Substitutions in a minibinder against a GNAT acetyltransferase domain

The starting design is a 73-residue helical minibinder that rests its second and third helices on the target, an acetyltransferase (GNAT) domain-containing protein from Bacillota. Every structure and binding outcome here is predicted by computer, and none is measured.

Target sequence: MDISYKFATNEDLEFLVDMRIRDLKMFSNKKVDDKTIQNIREFYYSKIVKNECFTLLGISNNKVIATATIYYYDILLSNENSKGKVGQITNVWVSEEFRKQGIAAYMIKRLINISRDNVGMICLNSSKDALKLYNKIGFIKKDNYLIYNL

Starting design: MSSEEFFKLMMQFLDILKKAFSGKKLSDEEYQELHKLYSELVKNLAGNPYRDTLVDALASLMIKAGKENQKNQ

Backbone model:
Amino acid sequence: MDISYKFATNEDLEFLVDMRIRDLKMFSNKKVDDKTIQNIREFYYSKIVKNECFTLLGISNNKVIATATIYYYDILLSNENSKGKVGQITNVWVSEEFRKQGIAAYMIKRLINISRDNVGMICLNSSKDALKLYNKIGFIKKDNYLIYNL
Amino acid sequence: MSSEEFFKLMMQFLDILKKAFSGKKLSDEEYQELHKLYSELVKNLAGNPYRDTLVDALASLMIKAGKENQKNQ
């Protein structure tokens, strides 16, 4: 059970695209169209090169067995976020064989660590199954957050 | 690891940081070159007992450099 970790580079681009498509299908069951796939590819390519997106890959026996991504965006400055930047965590996955060994928590903590001096908050959308994990790491639920779908 | 090998790794680390903290907004070509240097350094850190610490420090500093370079535009 030897696990090594690396941050993805552009050499991992097609893996990252496939990872994202898989995650979207798990949440919506809808097909992802070709335009969306190309936009996802352009996102990863551009953002990785500019250090605006980091995906940590956990590798065992030359296979990716775990992932976690953080990317950044600007928001209007506030007392809650005086830096005006948010880190968004997504694509959190651990292979079933490797689950319940603290791997996801380890990867999330590394993403927080590299980001902490440059963002004012880190956020994510959690599955019901992952809520206990994120609460244990220190994430809190934010009430009264509303969306208007366009 | 020999002291010479360590010195060479630290020179690569410093070369990346010098380019990242350029004092100006980097072009797309400059980011691509920086990314190639980063990728090479990470490969050269294979088997190093401090690899994860060094990689995390480098990632944190490159994020900061991008922020600092934007202030000078």

Binder helix 2 lies along the target's Thr9, Asn10, Tyr45, Val49 and Lys50. Helix 3 covers a hydrophobic patch formed by the target's Phe7, Phe54, Tyr72 and Ile114, and makes salt bridges to its Arg110. Each candidate is built from and compared with the parent, the best design so far. All substitutions are in the binder.

1. Is the candidate with aspartate 52 to methionine and serine 60 to tryptophan worth pursuing for binding? In helix 3, Asp52 forms a salt bridge with the target's Arg110, and Ser60 lies against its Ile114. Result: No, it is predicted to bind far worse, and the parent stays. No reliable pose emerges. Losing the charge pair or crowding the interface with tryptophan could each be responsible.

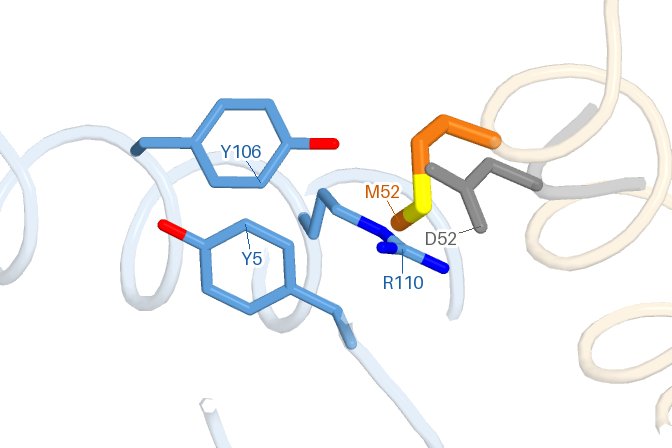
Aspartate 52 to methionine, overlaid on the parent's pose near target Tyr5, Tyr106 and Arg110, with the old side chain gray, the new one orange and target residues blue. Here and below, any dashes link polar atoms that lie close in one sampled model; the text follows the consensus of the predictions, so the two can differ.

2. Do aspartate 56 to glutamate and lysine 67 to valine leave binding intact? In helix 3, Asp56 pairs with the target's Arg110 and touches its Ile114, while Lys67 only grazes its Lys83 and Asn118. Result: No, they severely impair predicted binding. The complex has no trustworthy arrangement. Glutamate keeps the charge but reaches farther, and valine is short and poorly suited to a helix, so either may be at fault.

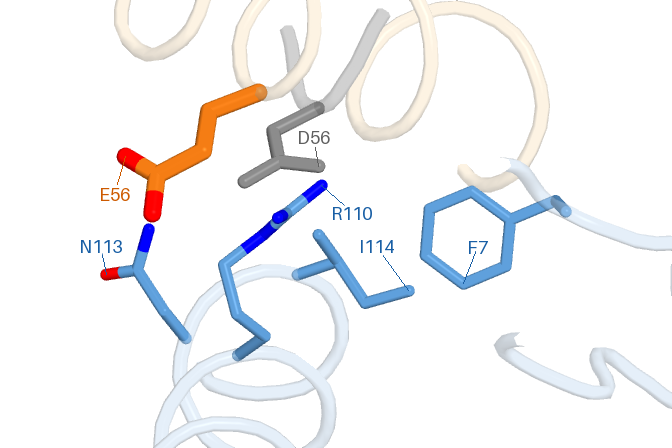
Aspartate 56 to glutamate, with target Phe7, Arg110, Asn113 and Ile114.

3. Is binding preserved with lysine 67 to threonine? The same lysine, brushing the target's Lys83 and Asn118, now changes alone. Result: No, predicted binding is reduced, and the pose is uncertain. Such light contacts hardly explain the loss. Threonine, like valine, branches close to the backbone, so it may unsettle the helix as well as shorten the reach.

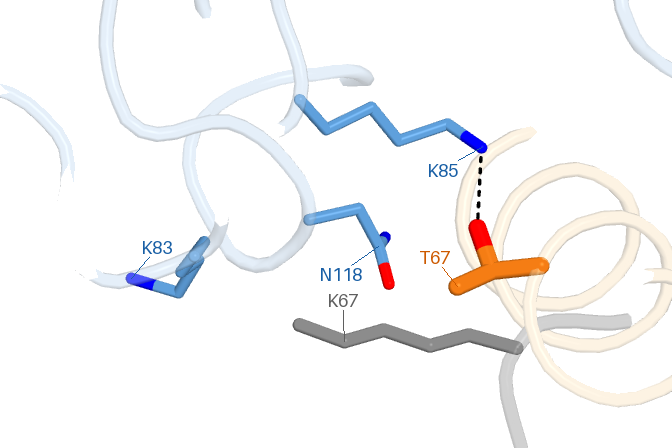
Lysine 67 to threonine, with target Lys83, Lys85 and Asn118.

4. What happens to binding when the binder carries tyrosine 31 to leucine and glutamine 32 to leucine? In helix 2, Tyr31 rests on the target's Val49 and Lys50, and Gln32 hydrogen-bonds to its Tyr45. Result: Binding probably improves, and this candidate becomes the parent. Both leucines touch the target's Val49 only lightly. Binder His35 trades contacts with the target's Thr9 and Asn10 for hydrogen bonds to its Ile48 backbone and Asn51, and binder Asp28 loses its salt bridge to target Lys50. Helix 2 may be settling differently, but neither substitution can be credited alone.

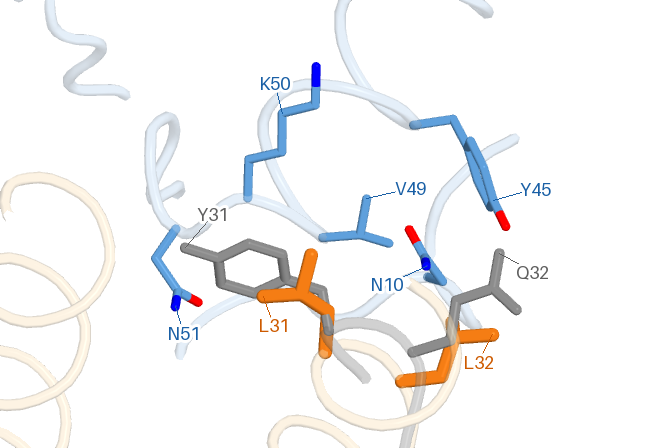
Tyrosine 31 to leucine and glutamine 32 to leucine, with target Asn10, Tyr45, Val49, Lys50 and Asn51.

5. Is histidine 35 to leucine worth pursuing for binding? His35 sits against the target's Ile48 and Val49 and makes the hydrogen bonds just described. Result: Yes, it is predicted to bind far better, and Leu35 is carried forward. The leucine lies against the target's Thr9 and Asn10. A nonpolar side chain may fill this space well while avoiding the cost of stripping water from histidine.

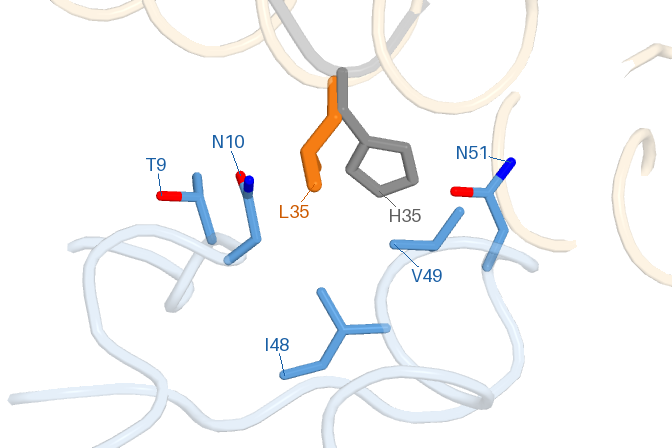
Histidine 35 to leucine, with target Thr9, Asn10, Ile48, Val49 and Asn51.

6. Do tyrosine 38 to histidine and alanine 59 to methionine leave binding intact? Tyr38 in helix 2 skims the target's Phe7 and Thr9, while Ala59 in helix 3 nestles against its Phe7, Phe54 and Ile114. Result: No, they impair predicted binding. Met59 keeps alanine's partners, and His38 just reaches the target's Phe7. Some contacts appear elsewhere, but binder Leu35 leaves target Asn10 and binder Met62 leaves target Asn51. The larger methionine may shift the helices, though histidine could also contribute.

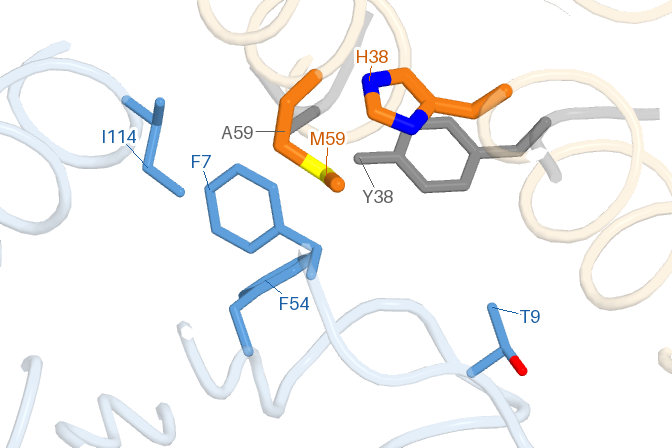
Alanine 59 to methionine and tyrosine 38 to histidine, with target Phe7, Thr9, Phe54 and Ile114.

7. Is binding preserved with valine 55 to glutamine? Val55 in helix 3 leans on the target's Phe7. Result: Yes, predicted binding is essentially preserved, and the parent keeps its valine. Gln55 hydrogen-bonds to the backbone of the target's Tyr5, apparently exchanging a hydrophobic contact for a polar one of similar value.

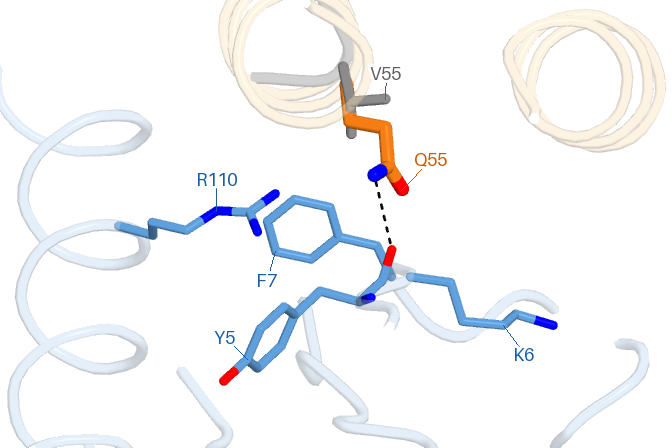
Valine 55 to glutamine, with target Tyr5, Lys6, Phe7 and Arg110.

8. What happens to binding with tyrosine 38 to isoleucine? Tyr38 has only glancing contact with the target's Phe7 and Thr9. Result: Binding probably deteriorates sharply, and no dependable pose is found. The contacts do not account for this. The ring may help support the binder's own helices, a role that branched isoleucine might fill poorly.

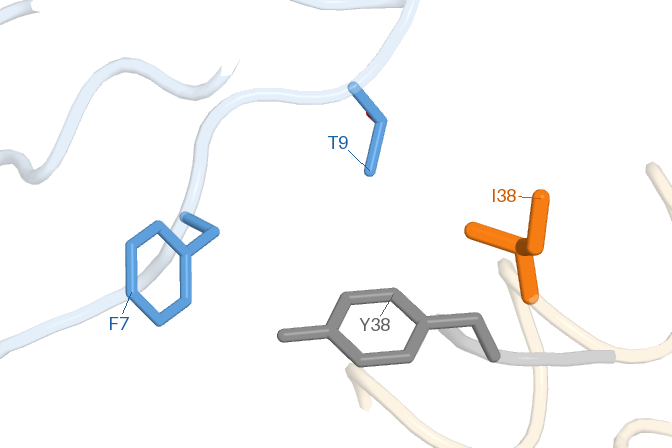
Tyrosine 38 to isoleucine, overlaid on the parent's pose near target Phe7 and Thr9.

9. Is leucine 35 to alanine worth pursuing for binding? Leu35 lies against the target's Thr9 and Asn10. Result: No, it is predicted to bind far worse. Ala35 makes no lasting contact with the target. Taken with the histidine comparison, this suggests that the position needs both nonpolar character and enough length to reach across.

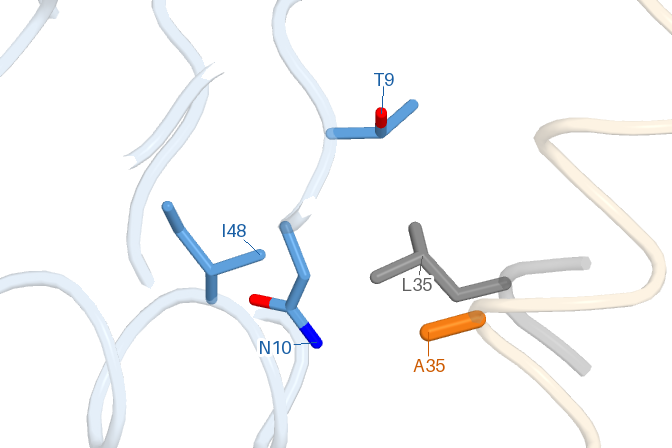
Leucine 35 to alanine, with target Thr9, Asn10 and Ile48.

10. Does leucine 32 to tryptophan leave binding intact? In the current parent, Leu32 rests on the target's Val49. Result: No, it impairs predicted binding. Trp32 spreads over the target's Asn10, Tyr45 and Val49, so the wider contact brings no benefit. The contacts offer no clear reason, though the rigid ring may hinder the seating of helix 2.

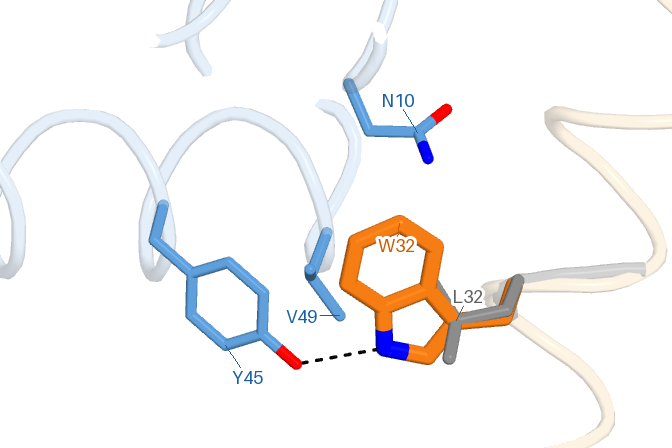
Leucine 32 to tryptophan, with target Asn10, Tyr45 and Val49.

11. Is binding preserved with alanine 59 to glutamate and isoleucine 63 to valine? Ala59 faces the target's Phe7, Phe54 and Ile114, and Ile63, a turn farther along, meets its Phe54, Tyr72, Ile114 and Asn118. Result: No, predicted binding is greatly reduced, with no credible pose. Burying a charge among hydrophobic residues is usually costly, which makes glutamate a suspect, but this pair alone cannot settle the matter.

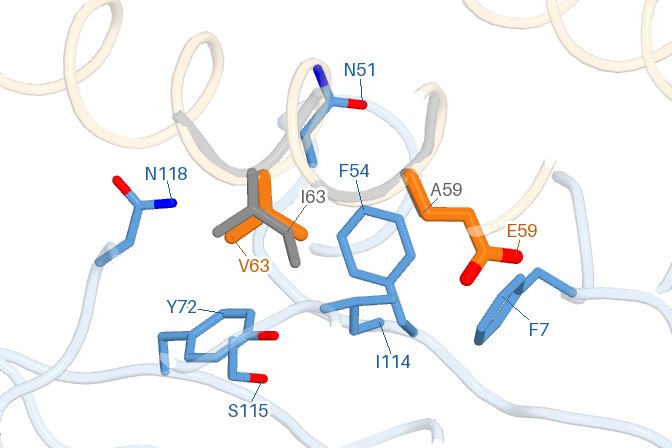
Isoleucine 63 to valine and alanine 59 to glutamate, overlaid on the parent's pose near target Phe7, Asn51, Phe54, Tyr72, Ile114, Ser115 and Asn118.

12. What happens to binding with isoleucine 63 to valine alone? Ile63 again starts against the target's Phe54, Tyr72, Ile114 and Asn118. Result: Binding probably stays level, and the parent is retained. Val63 reaches the same partners, with small adjustments among its neighbours. Since valine is tolerated, Glu59 is the likely cause of the previous candidate's loss.

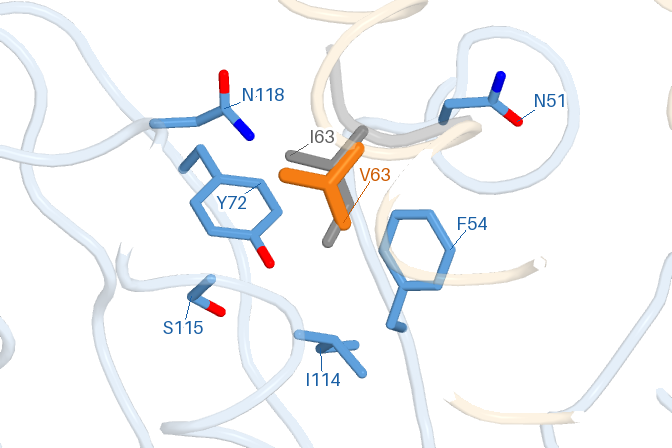
Isoleucine 63 to valine, with target Asn51, Phe54, Tyr72, Ile114, Ser115 and Asn118.

13. Is aspartate 56 to asparagine worth pursuing for binding? Asp56 forms a salt bridge with the target's Arg110 and touches its Ile114. Result: No, it is predicted to bind far worse, without a reliable pose. Asparagine has nearly the same shape but no charge, so the salt bridge probably matters. Charge may not be sufficient, since the Glu56 candidate also fares badly, although it carries a second substitution.

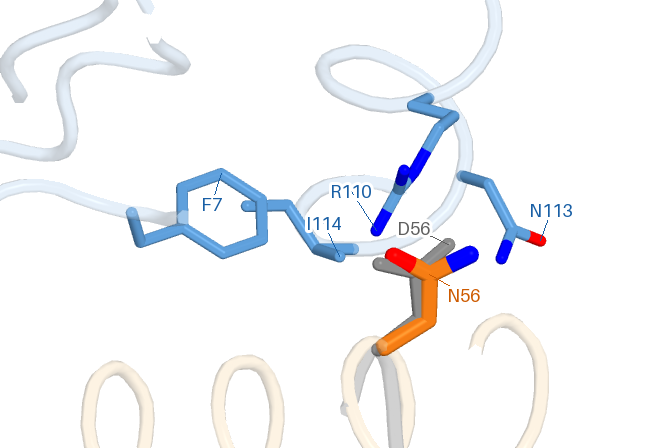
Aspartate 56 to asparagine, overlaid on the parent's pose near target Phe7, Arg110, Asn113 and Ile114.

14. Does valine 55 to tyrosine leave binding intact? Val55 sits against the ring of the target's Phe7. Result: No, it severely impairs predicted binding, and the binder's placement becomes uncertain. Because glutamine is tolerated here, polarity is an unlikely explanation. The space probably accepts a small or flexible side chain but not a broad, rigid ring.

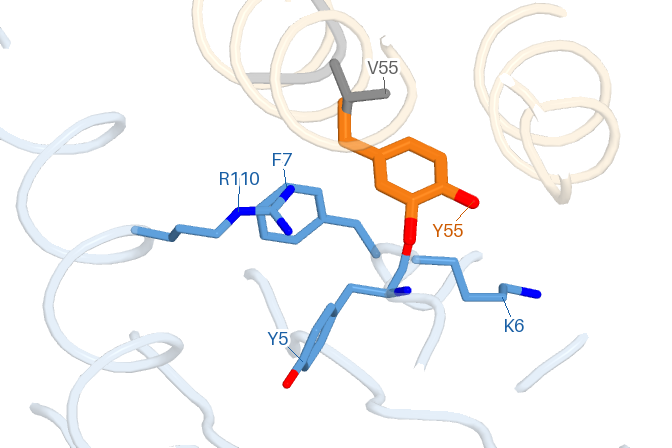
Valine 55 to tyrosine, with target Tyr5, Lys6, Phe7 and Arg110.

15. Is binding preserved with leucine 31 to tyrosine, which restores the starting residue? Leu31 now lies firmly against the target's Val49 and Lys50. Result: No, predicted binding is greatly reduced. Tyr31 only brushes the target's Lys50. Binder Leu35 loses target Asn10, binder Ala59 loses target Phe7, and binder Ser60 loses a hydrogen bond to the backbone of target Ile114. The larger ring seems to disturb both helices, which supports a role for Leu31 in the gain of candidate 4.

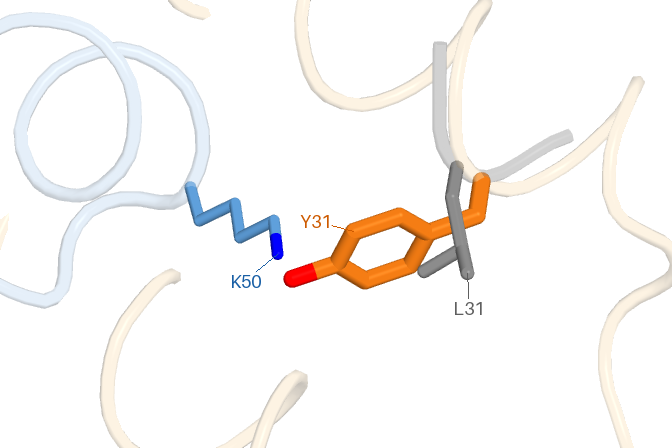
Leucine 31 to tyrosine near target Lys50, with the old binder overlaid on the new pose.

16. What happens to binding with leucine 34 to glutamine? Leu34 in helix 2 is only just in contact with the target's Asn51. Result: Binding probably improves, and Gln34 joins the parent. Its amide hydrogen-bonds to the target's Asn51 and to the backbone of its Val49. The gain likely comes from satisfying polar groups with which leucine cannot pair.

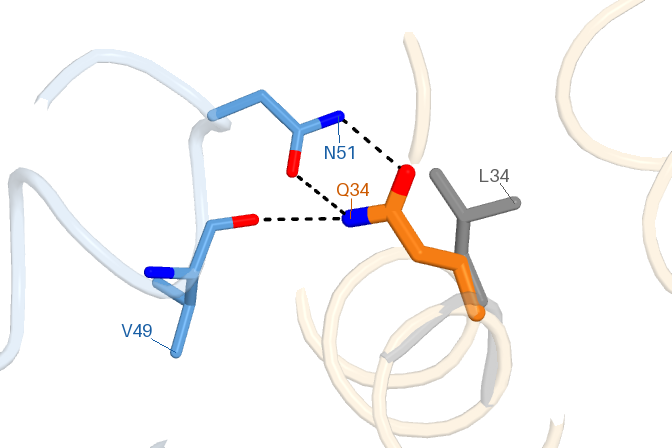
Leucine 34 to glutamine, with target Val49 and Asn51.

17. Is valine 55 to glutamine worth pursuing in this new parent? Val55 still rests on the target's Phe7. Result: Not for binding, which is predicted to be unchanged, so valine stays. Gln55 again hydrogen-bonds to the backbone of the target's Tyr5, and the exchange again appears to be an even one.

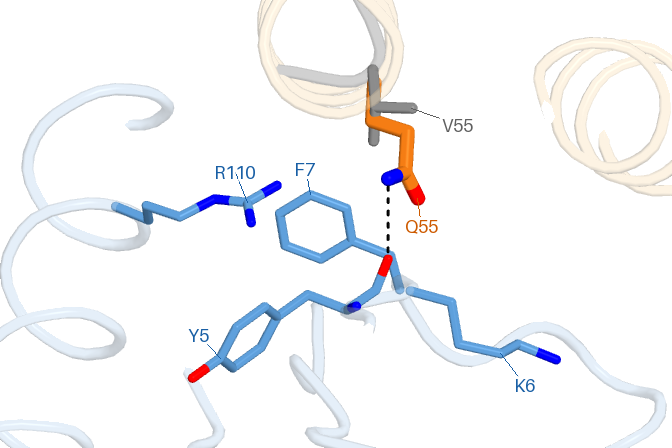
Valine 55 to glutamine, with target Tyr5, Lys6, Phe7 and Arg110.

18. Does leucine 31 to threonine leave binding intact? Leu31 covers the target's Val49 and Lys50. Result: No, it severely impairs predicted binding, leaving no convincing pose. Threonine is probably too short and polar to cover that surface. With tyrosine also disfavored, the position seems to call for a medium-sized aliphatic side chain.

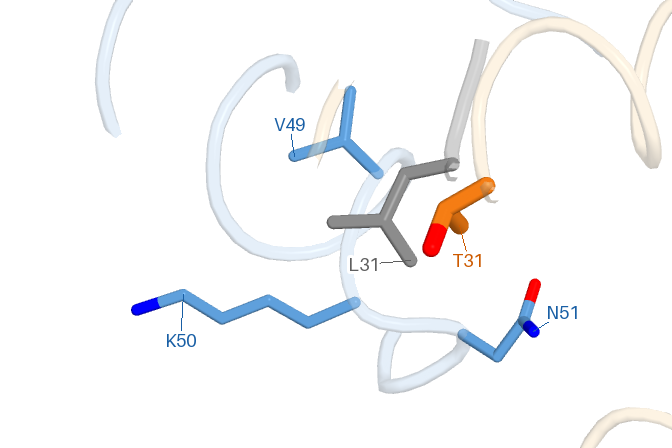
Leucine 31 to threonine, with target Val49, Lys50 and Asn51.

19. Is binding preserved with asparagine 44 to glycine? Asn44 in helix 2 has no persistent contact with the target. Result: Yes, predicted binding is essentially preserved, and the parent stands. Gly44 makes no steady contact either, as fits a position outside the interface.

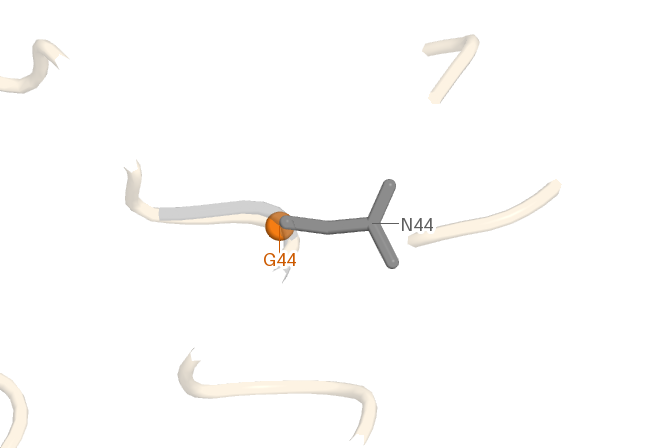
Asparagine 44 to glycine, with no target residue close enough to be drawn.

The best design overall is candidate 16. It carries tyrosine 31 to leucine, glutamine 32 to leucine, leucine 34 to glutamine and histidine 35 to leucine, all in helix 2. It is predicted to bind far better than the starting design, and its modelled interface is confident.

Final design: MSSEEFFKLMMQFLDILKKAFSGKKLSDEELLEQLKLYSELVKNLAGNPYRDTLVDALASLMIKAGKENQKNQ

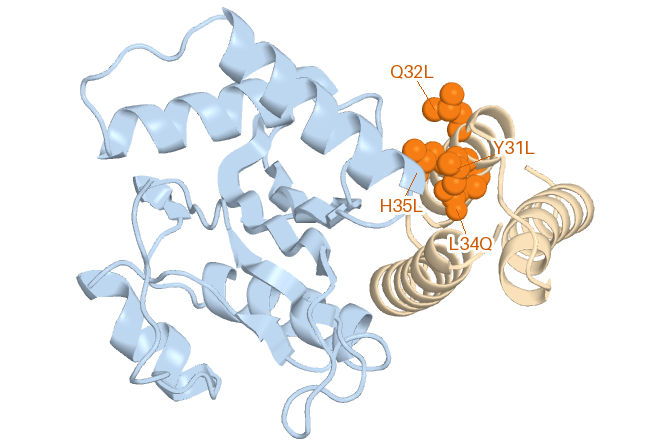
The whole final complex, with the target pale blue, the binder pale orange and the side chains that differ from the start as orange spheres.

What, then, does this target want from a binder? On helix 2, the predictions favor leucine at 31 against the target's Val49 and Lys50, and leucine at 35, which in the final design meets its Asn10, Ile48 and Val49. Between them they favor glutamine at 34, hydrogen-bonding to the target's Val49 backbone and Asn51. They also prefer leucine to tryptophan at 32 and tyrosine to isoleucine at 38, for reasons the contacts leave unclear.

On helix 3, they favor aspartate at 56 opposite the target's Arg110, with binder Asp52 sharing that partner, though Asp52 is never changed alone. The target's hydrophobic patch appears to suit alanine at 59 and isoleucine or valine at 63, while position 55 accepts valine or glutamine. Binder Lys67 is worth keeping, and in the final design it touches the target's Lys85 and hydrogen-bonds to its Asn118 backbone.

The predictions argue against large rings at binder positions 31, 32 and 55, short side chains at 31, 35 and 67, removing the charge at 56, and probably adding a charge at 59.